# Design review: a minibinder against a BFN domain-containing protein

The target was a BFN domain-containing protein from Planctomycetota.

Target sequence: MSVQVELSRIYIREMSDIQIIELTELEGDRRFPIVIGLPEAFAIERRLKGIDIARPQTHDLLSSILTTLGGRFERIEINDLQSGTFFAALVITHDEQEIRIDSRPSDAIALGVANNVPIFVSDHVIEEASADDSLLGTMDDEGVGDPFVENDDFETGE

Starting binder: EEEIEEFFGEEDGHGELFQALLFIIAAAAEGGVRVYYFGDEEEEEEEEEEEEEEIYRIFQLVLRQLRKQYGNFSEEQRELIRRALRIIRENQ

All structures and binding outcomes here are predictions drawn from modelled interfaces, not measurements.

## The binder's central helices and nearby loops

Round 1 applied Q19W/R57E to the starting design, the first template, and the variant ranked far worse. On binder helix 3, Arg57 had formed a salt bridge with target Glu22 while lying near the like charges of Arg9 and Arg31. Glu57 paired with both arginines instead, and binder Glu54 lost its hydrogen bond to target Tyr11. On helix 2, Trp19 only grazed target Ile18, where Gln19 had packed. The contacts did not readily explain so large a drop, given the apparently better charge pairing.

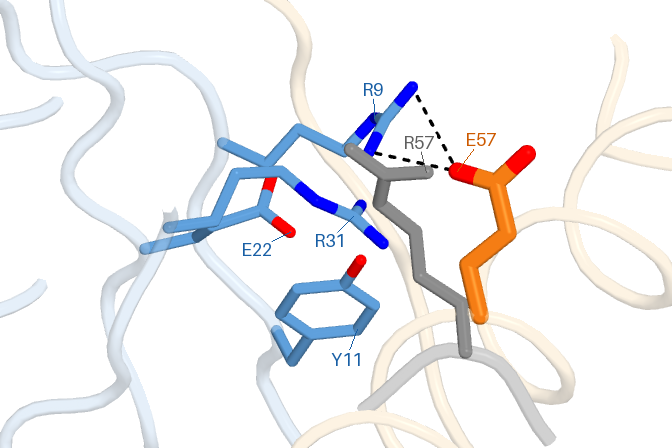
R57E beside target Arg9, Tyr11, Glu22 and Arg31, with the old side chain gray, the new one orange and target residues blue. Dashes in these pictures mark polar contacts in a single prediction; the text counts only contacts that most of the models share.

Round 2, V33R/E54Y/Q69Y, scored far below the template. The binder's loop residue Val33 had rested on target Tyr11 and Arg13. On helix 3, Glu54 had paired with target Arg9 and hydrogen-bonded to Tyr11, while Gln69 touched target Ser83. The variant could not be placed reliably, so the removed charge pair and repulsion from Arg13 were only possible causes.

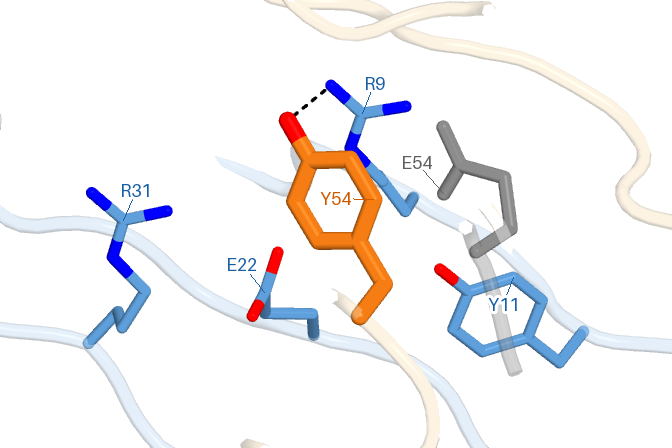
E54Y with target Arg9, Tyr11, Glu22 and Arg31.

In round 3, Q19I/G31Y made the modelled interaction much weaker. Binder Gln19 had lain against target Ile18, and the loop backbone at Gly31 had hydrogen-bonded to target Arg13. No dependable binding geometry emerged. Glycine permits backbone angles that tyrosine disfavors, so the loop may have been distorted, although neither substitution was tested alone.

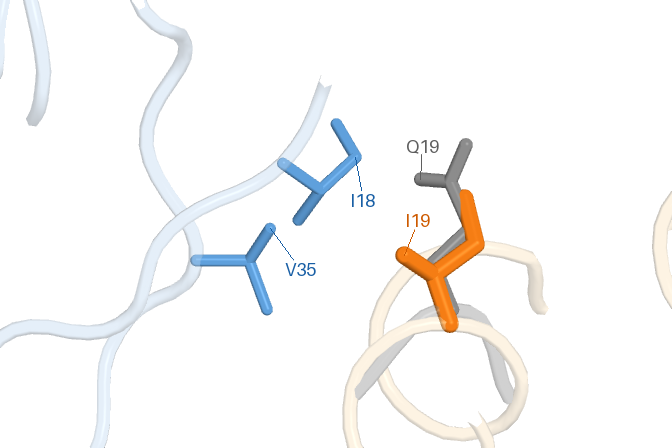
Q19I near target Ile18 and Val35.

Round 4 introduced G13T/A20W/Y56K, which was expected to reduce affinity greatly. On helix 2, Ala20 had hardly reached the target, whereas Trp20 lay across its Ile20, Pro33, Ile34 and Val35. On helix 3, Lys56 gave up the tyrosine's packing and hydrogen bond with target Asp140, and loop residue Thr13 made no lasting contact. Despite gains elsewhere, binder Phe23 and Arg34 lost packing against target Ile12 and Glu14, respectively, perhaps because the bulky indole shifted the binder.

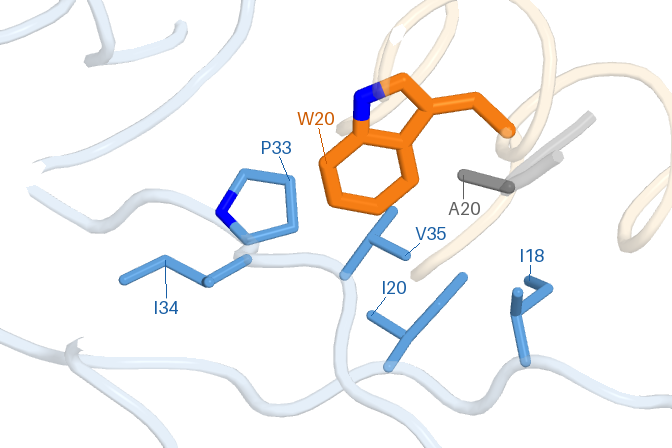
A20W among target Ile18, Ile20, Pro33, Ile34 and Val35.

## The strand pairing at target Ile12

V33W/R34W/Y70N ranked worse in round 5. On the binder's strand, Trp34 kept the backbone hydrogen bond with target Ile12 but could not replace the arginine's salt bridges to Glu14 and Glu45. Trp33 touched target Arg13 without the valine's contact with Tyr11. In the loop after helix 3, Asn70 lost the tyrosine's packing against target Phe148, and binder Arg67 also parted from that ring.

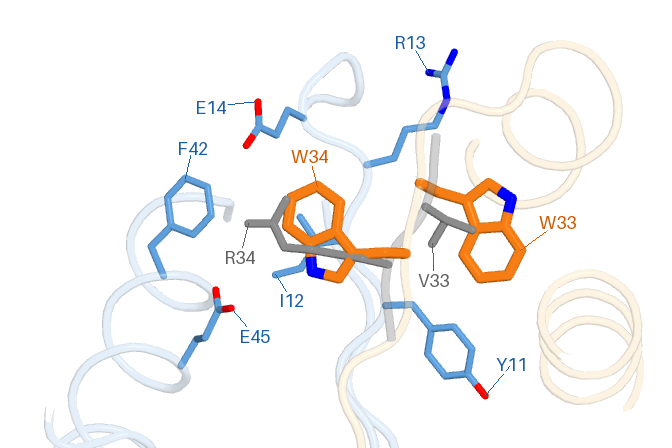
R34W and V33W with target Tyr11, Ile12, Arg13, Glu14 and Glu45.

With L17F/R34A in round 6, the modelled interaction got weaker. Phe17 on helix 2 added target Phe86 to the leucine's contact with Gly84, while Ala34 retained only its backbone bond to target Ile12. Both a large and a small neutral replacement for Arg34 had now accompanied a decline, suggesting that its charge mattered, though neither was isolated.

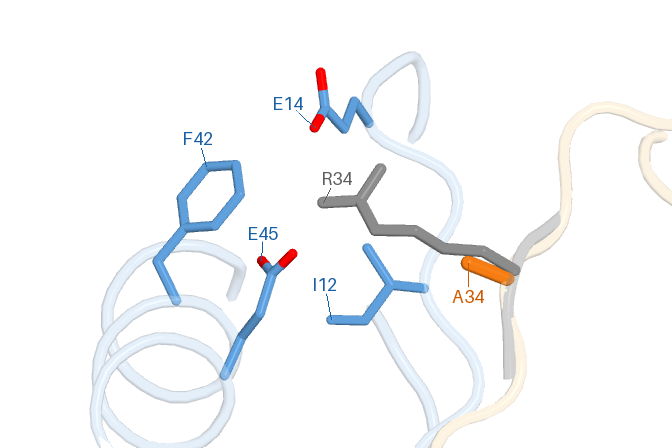
R34A facing target Ile12, Glu14, Phe42 and Glu45.

## The target's C-terminal loop

Round 7 tested R67M alone on helix 3, and it scored above the starting design, becoming the template. Arg67 had contacted target Phe148, and Met67 reached Pro147 as well. A flexible, uncharged side chain plausibly suited these two nonpolar rings better. Binder Arg78 also gained Phe148 as Tyr70 left it, Lys68 hydrogen-bonded to the backbone of target Ser130, and binder Ala26 lost its contact with target Arg13.

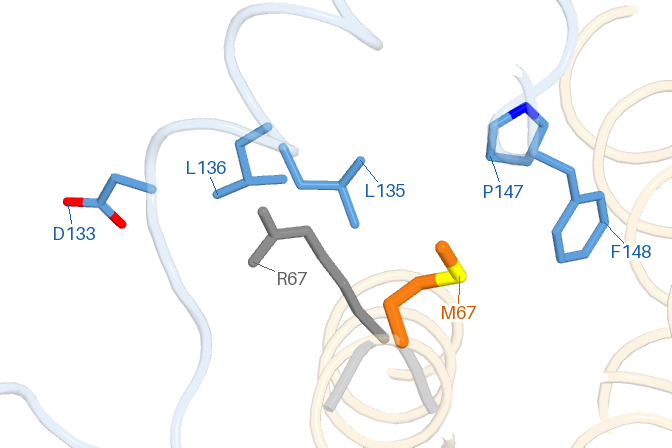
R67M near target Leu135, Leu136, Pro147 and Phe148.

## The target strand around Arg9 and Tyr11

Round 8 added V33F/E54F to this template and ranked far worse. Binder Val33 had been only loosely engaged, but Glu54 had held target Arg9 and Tyr11 through a salt bridge and a hydrogen bond. The new placement was too uncertain to interpret. As in round 2, an aromatic residue at 54 removed a charge partner for Arg9, but both rounds also enlarged position 33.

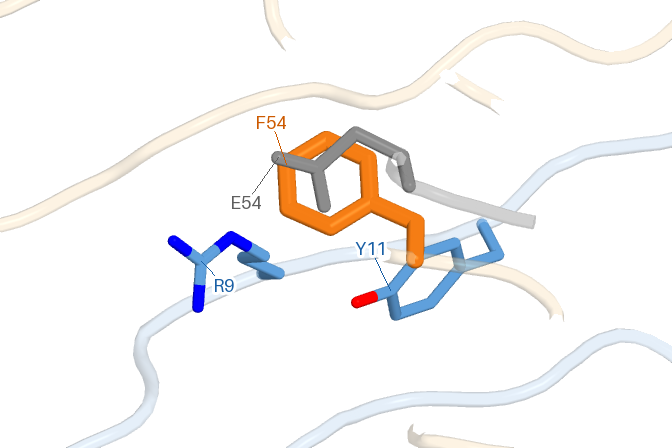
E54F beside target Arg9 and Tyr11.

F38L/I58L/R78K, in round 9, was expected to enhance affinity, and all three substitutions were carried forward. Just past the binder's strand, Leu38 kept the backbone bond to target Ser8 and packing with Leu7 and Leu48, but shed the phenylalanine's contacts with Arg9 and Ile10. Leu58 on helix 3 still met target Tyr11 and Ile20, and Lys78 on helix 4 still met target Phe148. With no new contacts, the reason for the gain was unclear.

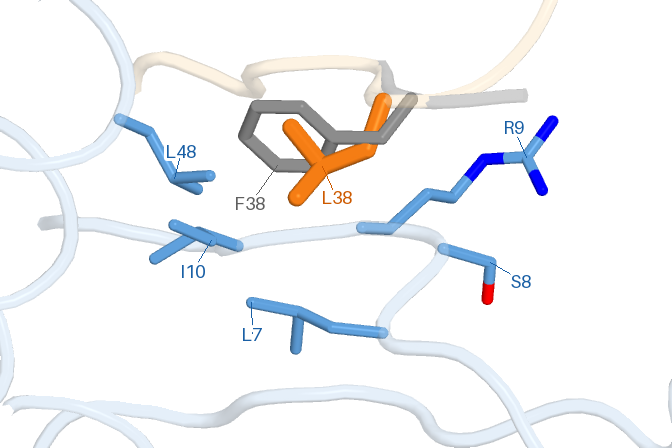
F38L with target Leu7, Ser8, Arg9, Ile10 and Leu48.

## The binder's N-terminal region

Round 10 tried E16V on helix 2, which scored level with the template and was not kept. Valine rested on target Val35 as glutamate had, and binder Ile81 picked up target Pro147. The charge at position 16 appeared to matter little.

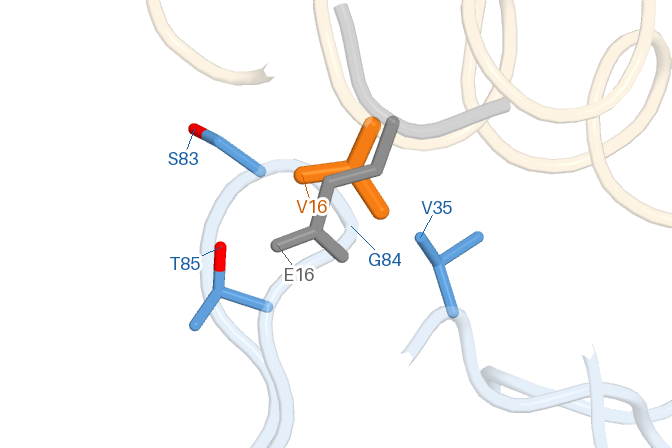
E16V near target Val35, Ser83, Gly84 and Thr85.

F8A left the modelled interaction essentially unchanged in round 11, and the template stood. Neither side chain at this binder loop position held a persistent target contact, which probably explained why the ring was dispensable.

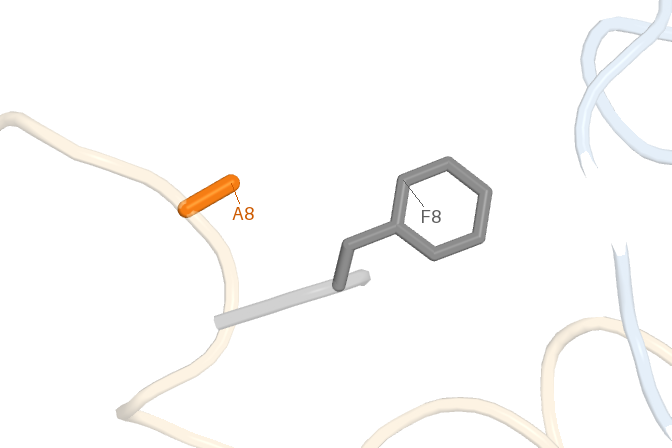
F8A, with the old binder laid onto the new pose and no target residue close enough to draw.

In round 12, H14I ranked about the same and was not adopted. The loop histidine had only brushed target Ser83, whereas Ile14 packed against it and formed a backbone hydrogen bond. Binder Gly13, Gln65 and Gln69 gained contacts with target Thr85, Pro33 and Leu81, respectively. Why these additions brought no predicted benefit was not evident.

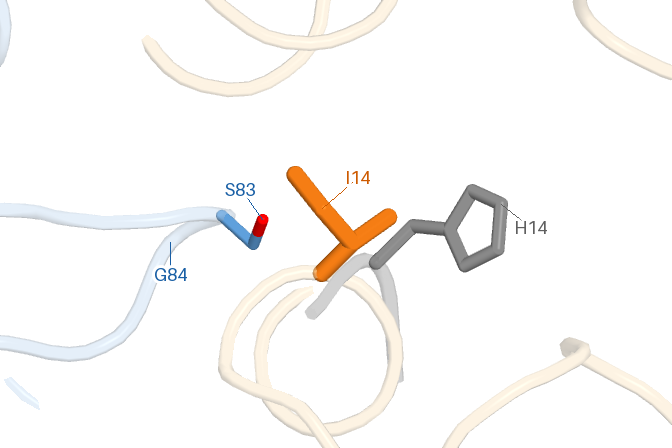
H14I beside target Ser83 and Gly84.

## Helix 3 around target Pro33

Round 13 combined Q19F/A26L/L61H and scored far below the template. Binder Leu61 had lain across target Glu22, Arg31, Phe32 and Pro33. Of these, His61 kept only Pro33, while touching Ser130 and hydrogen-bonding to the Ala129 backbone. On helix 2, Phe19 scarcely reached target Ile18, and Leu26 stayed on target Arg13. Binder Phe23, Val33 and Arg57 also lost some packing. Trading broad packing at 61 for a polar contact was a plausible cost, though not an isolated one.

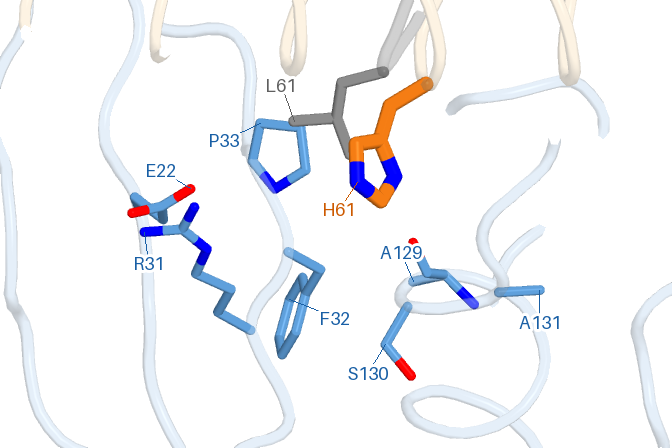
L61H with target Glu22, Arg31, Phe32, Pro33, Ala129 and Ser130.

With E16V/Q65I in round 14, the modelled interaction got stronger, and the pair entered the template. On helix 3, Ile65 gave up the glutamine's contact with target Phe32 and its hydrogen bond to the Ala129 backbone, packing instead along Pro33, Ala129, Ser130 and Ala131. Binder Val16 touched target Gly84 as well as Val35, and binder Gln69 bonded to the backbone of target Glu128. Since E16V alone had been neutral on the same template, Q65I probably drove the gain, perhaps by matching a largely nonpolar surface, though the two may have cooperated.

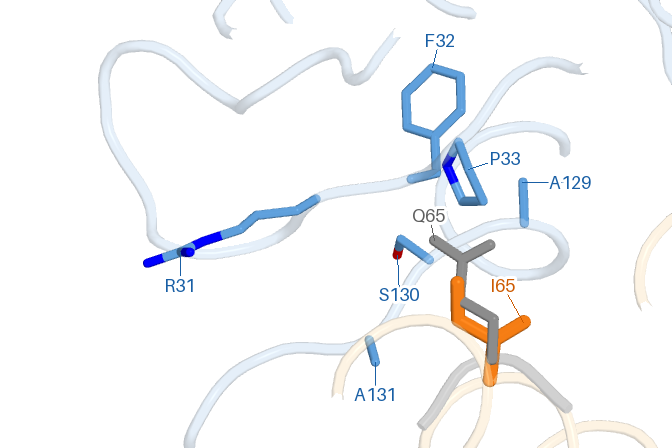
Q65I among target Phe32, Pro33, Ala129, Ser130 and Ala131.

Round 15 made the single substitution L58M, which was expected to reduce affinity sharply. Met58 kept the leucine's contacts with target Tyr11 and Ile20 and added Glu22. The losses lay elsewhere: binder Tyr56 left target Val144, and binder Phe73 and Ile81 left target Phe148. Because isoleucine and leucine had both been accommodated, the longer, unbranched methionine may have altered how the helix sat. The local contacts alone did not explain the drop.

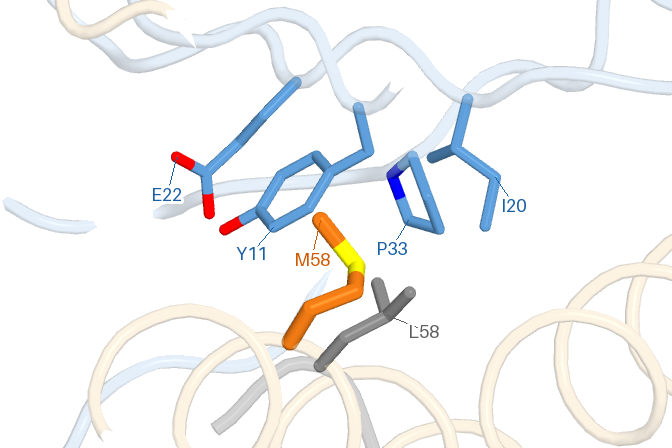
L58M with target Tyr11, Ile20, Glu22 and Pro33.

A26E/I55V/I65Q ranked far worse in round 16 and was discarded. On helix 2, Glu26 turned the alanine's packing against target Arg13 into a salt bridge. On helix 3, Val55 lost a marginal contact with target Tyr11, and the restored Gln65 no longer reached target Ser130 or Ala131. Binder Gln69 and Tyr56 also released target Glu128 and Val144, respectively. The result was consistent with a preference for Ile65, although the other substitutions could have contributed.

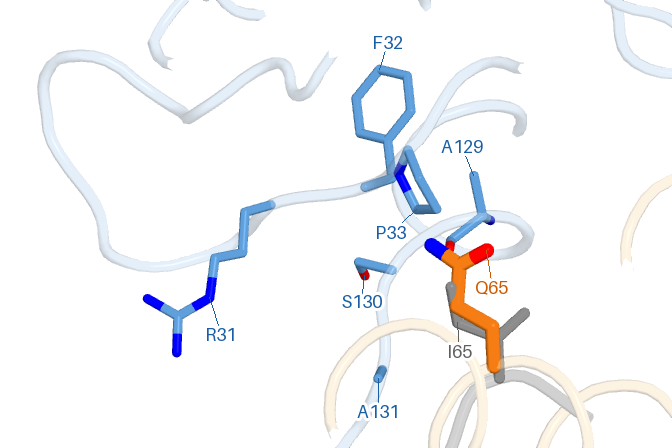
I65Q near target Pro33, Ala129, Ser130 and Ala131.

## The whole interface

The best design came from round 14. It carried E16V/F38L/I58L/Q65I/R67M/R78K, ranked far better than the start and had a confidently predicted interface.

Final binder: EEEIEEFFGEEDGHGVLFQALLFIIAAAAEGGVRVYYLGDEEEEEEEEEEEEEEIYRLFQLVLRILMKQYGNFSEEQKELIRRALRIIRENQ

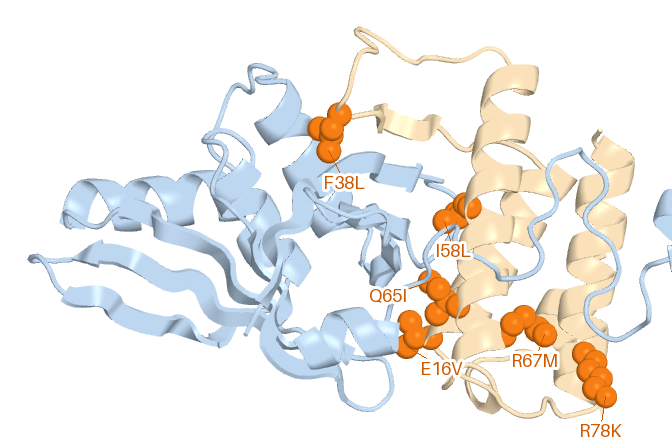
The final complex, with the target pale blue, the binder pale orange and side chains that differ from the start as orange spheres.

The predictions favored a binder that paired its backbone at positions 34, 36 and 38 with target Ile12, Ile10 and Ser8. Complementary charges flanked that pairing: binder Arg34 for target Glu14 and Glu45, binder Glu30 for Arg13, and binder Glu54 for Arg9. On helix 2, the aromatic Phe23, which was never varied, covered a broad target patch including Tyr11, Ile18 and Ile20.

Along helix 3, they favored medium-sized nonpolar side chains: a branched one at 58 for target Tyr11 and Ile20, leucine at 61 and isoleucine at 65 around target Pro33, and methionine at 67 for target Pro147. Helix 4 engaged the same C-terminal loop, with Lys78 and Ile81 against target Phe148 and Arg82 paired with target Asp146.

The clearest substitution to avoid was methionine at 58. On the weaker evidence of combined substitutions, the predictions also disfavored removing the charges at 34 and 54, reversing the one at 57, placing histidine at 61, and adding bulky side chains at 19, 20, 31 or 33. A new salt bridge or extra packing was not, by itself, a dependable sign of stronger predicted binding.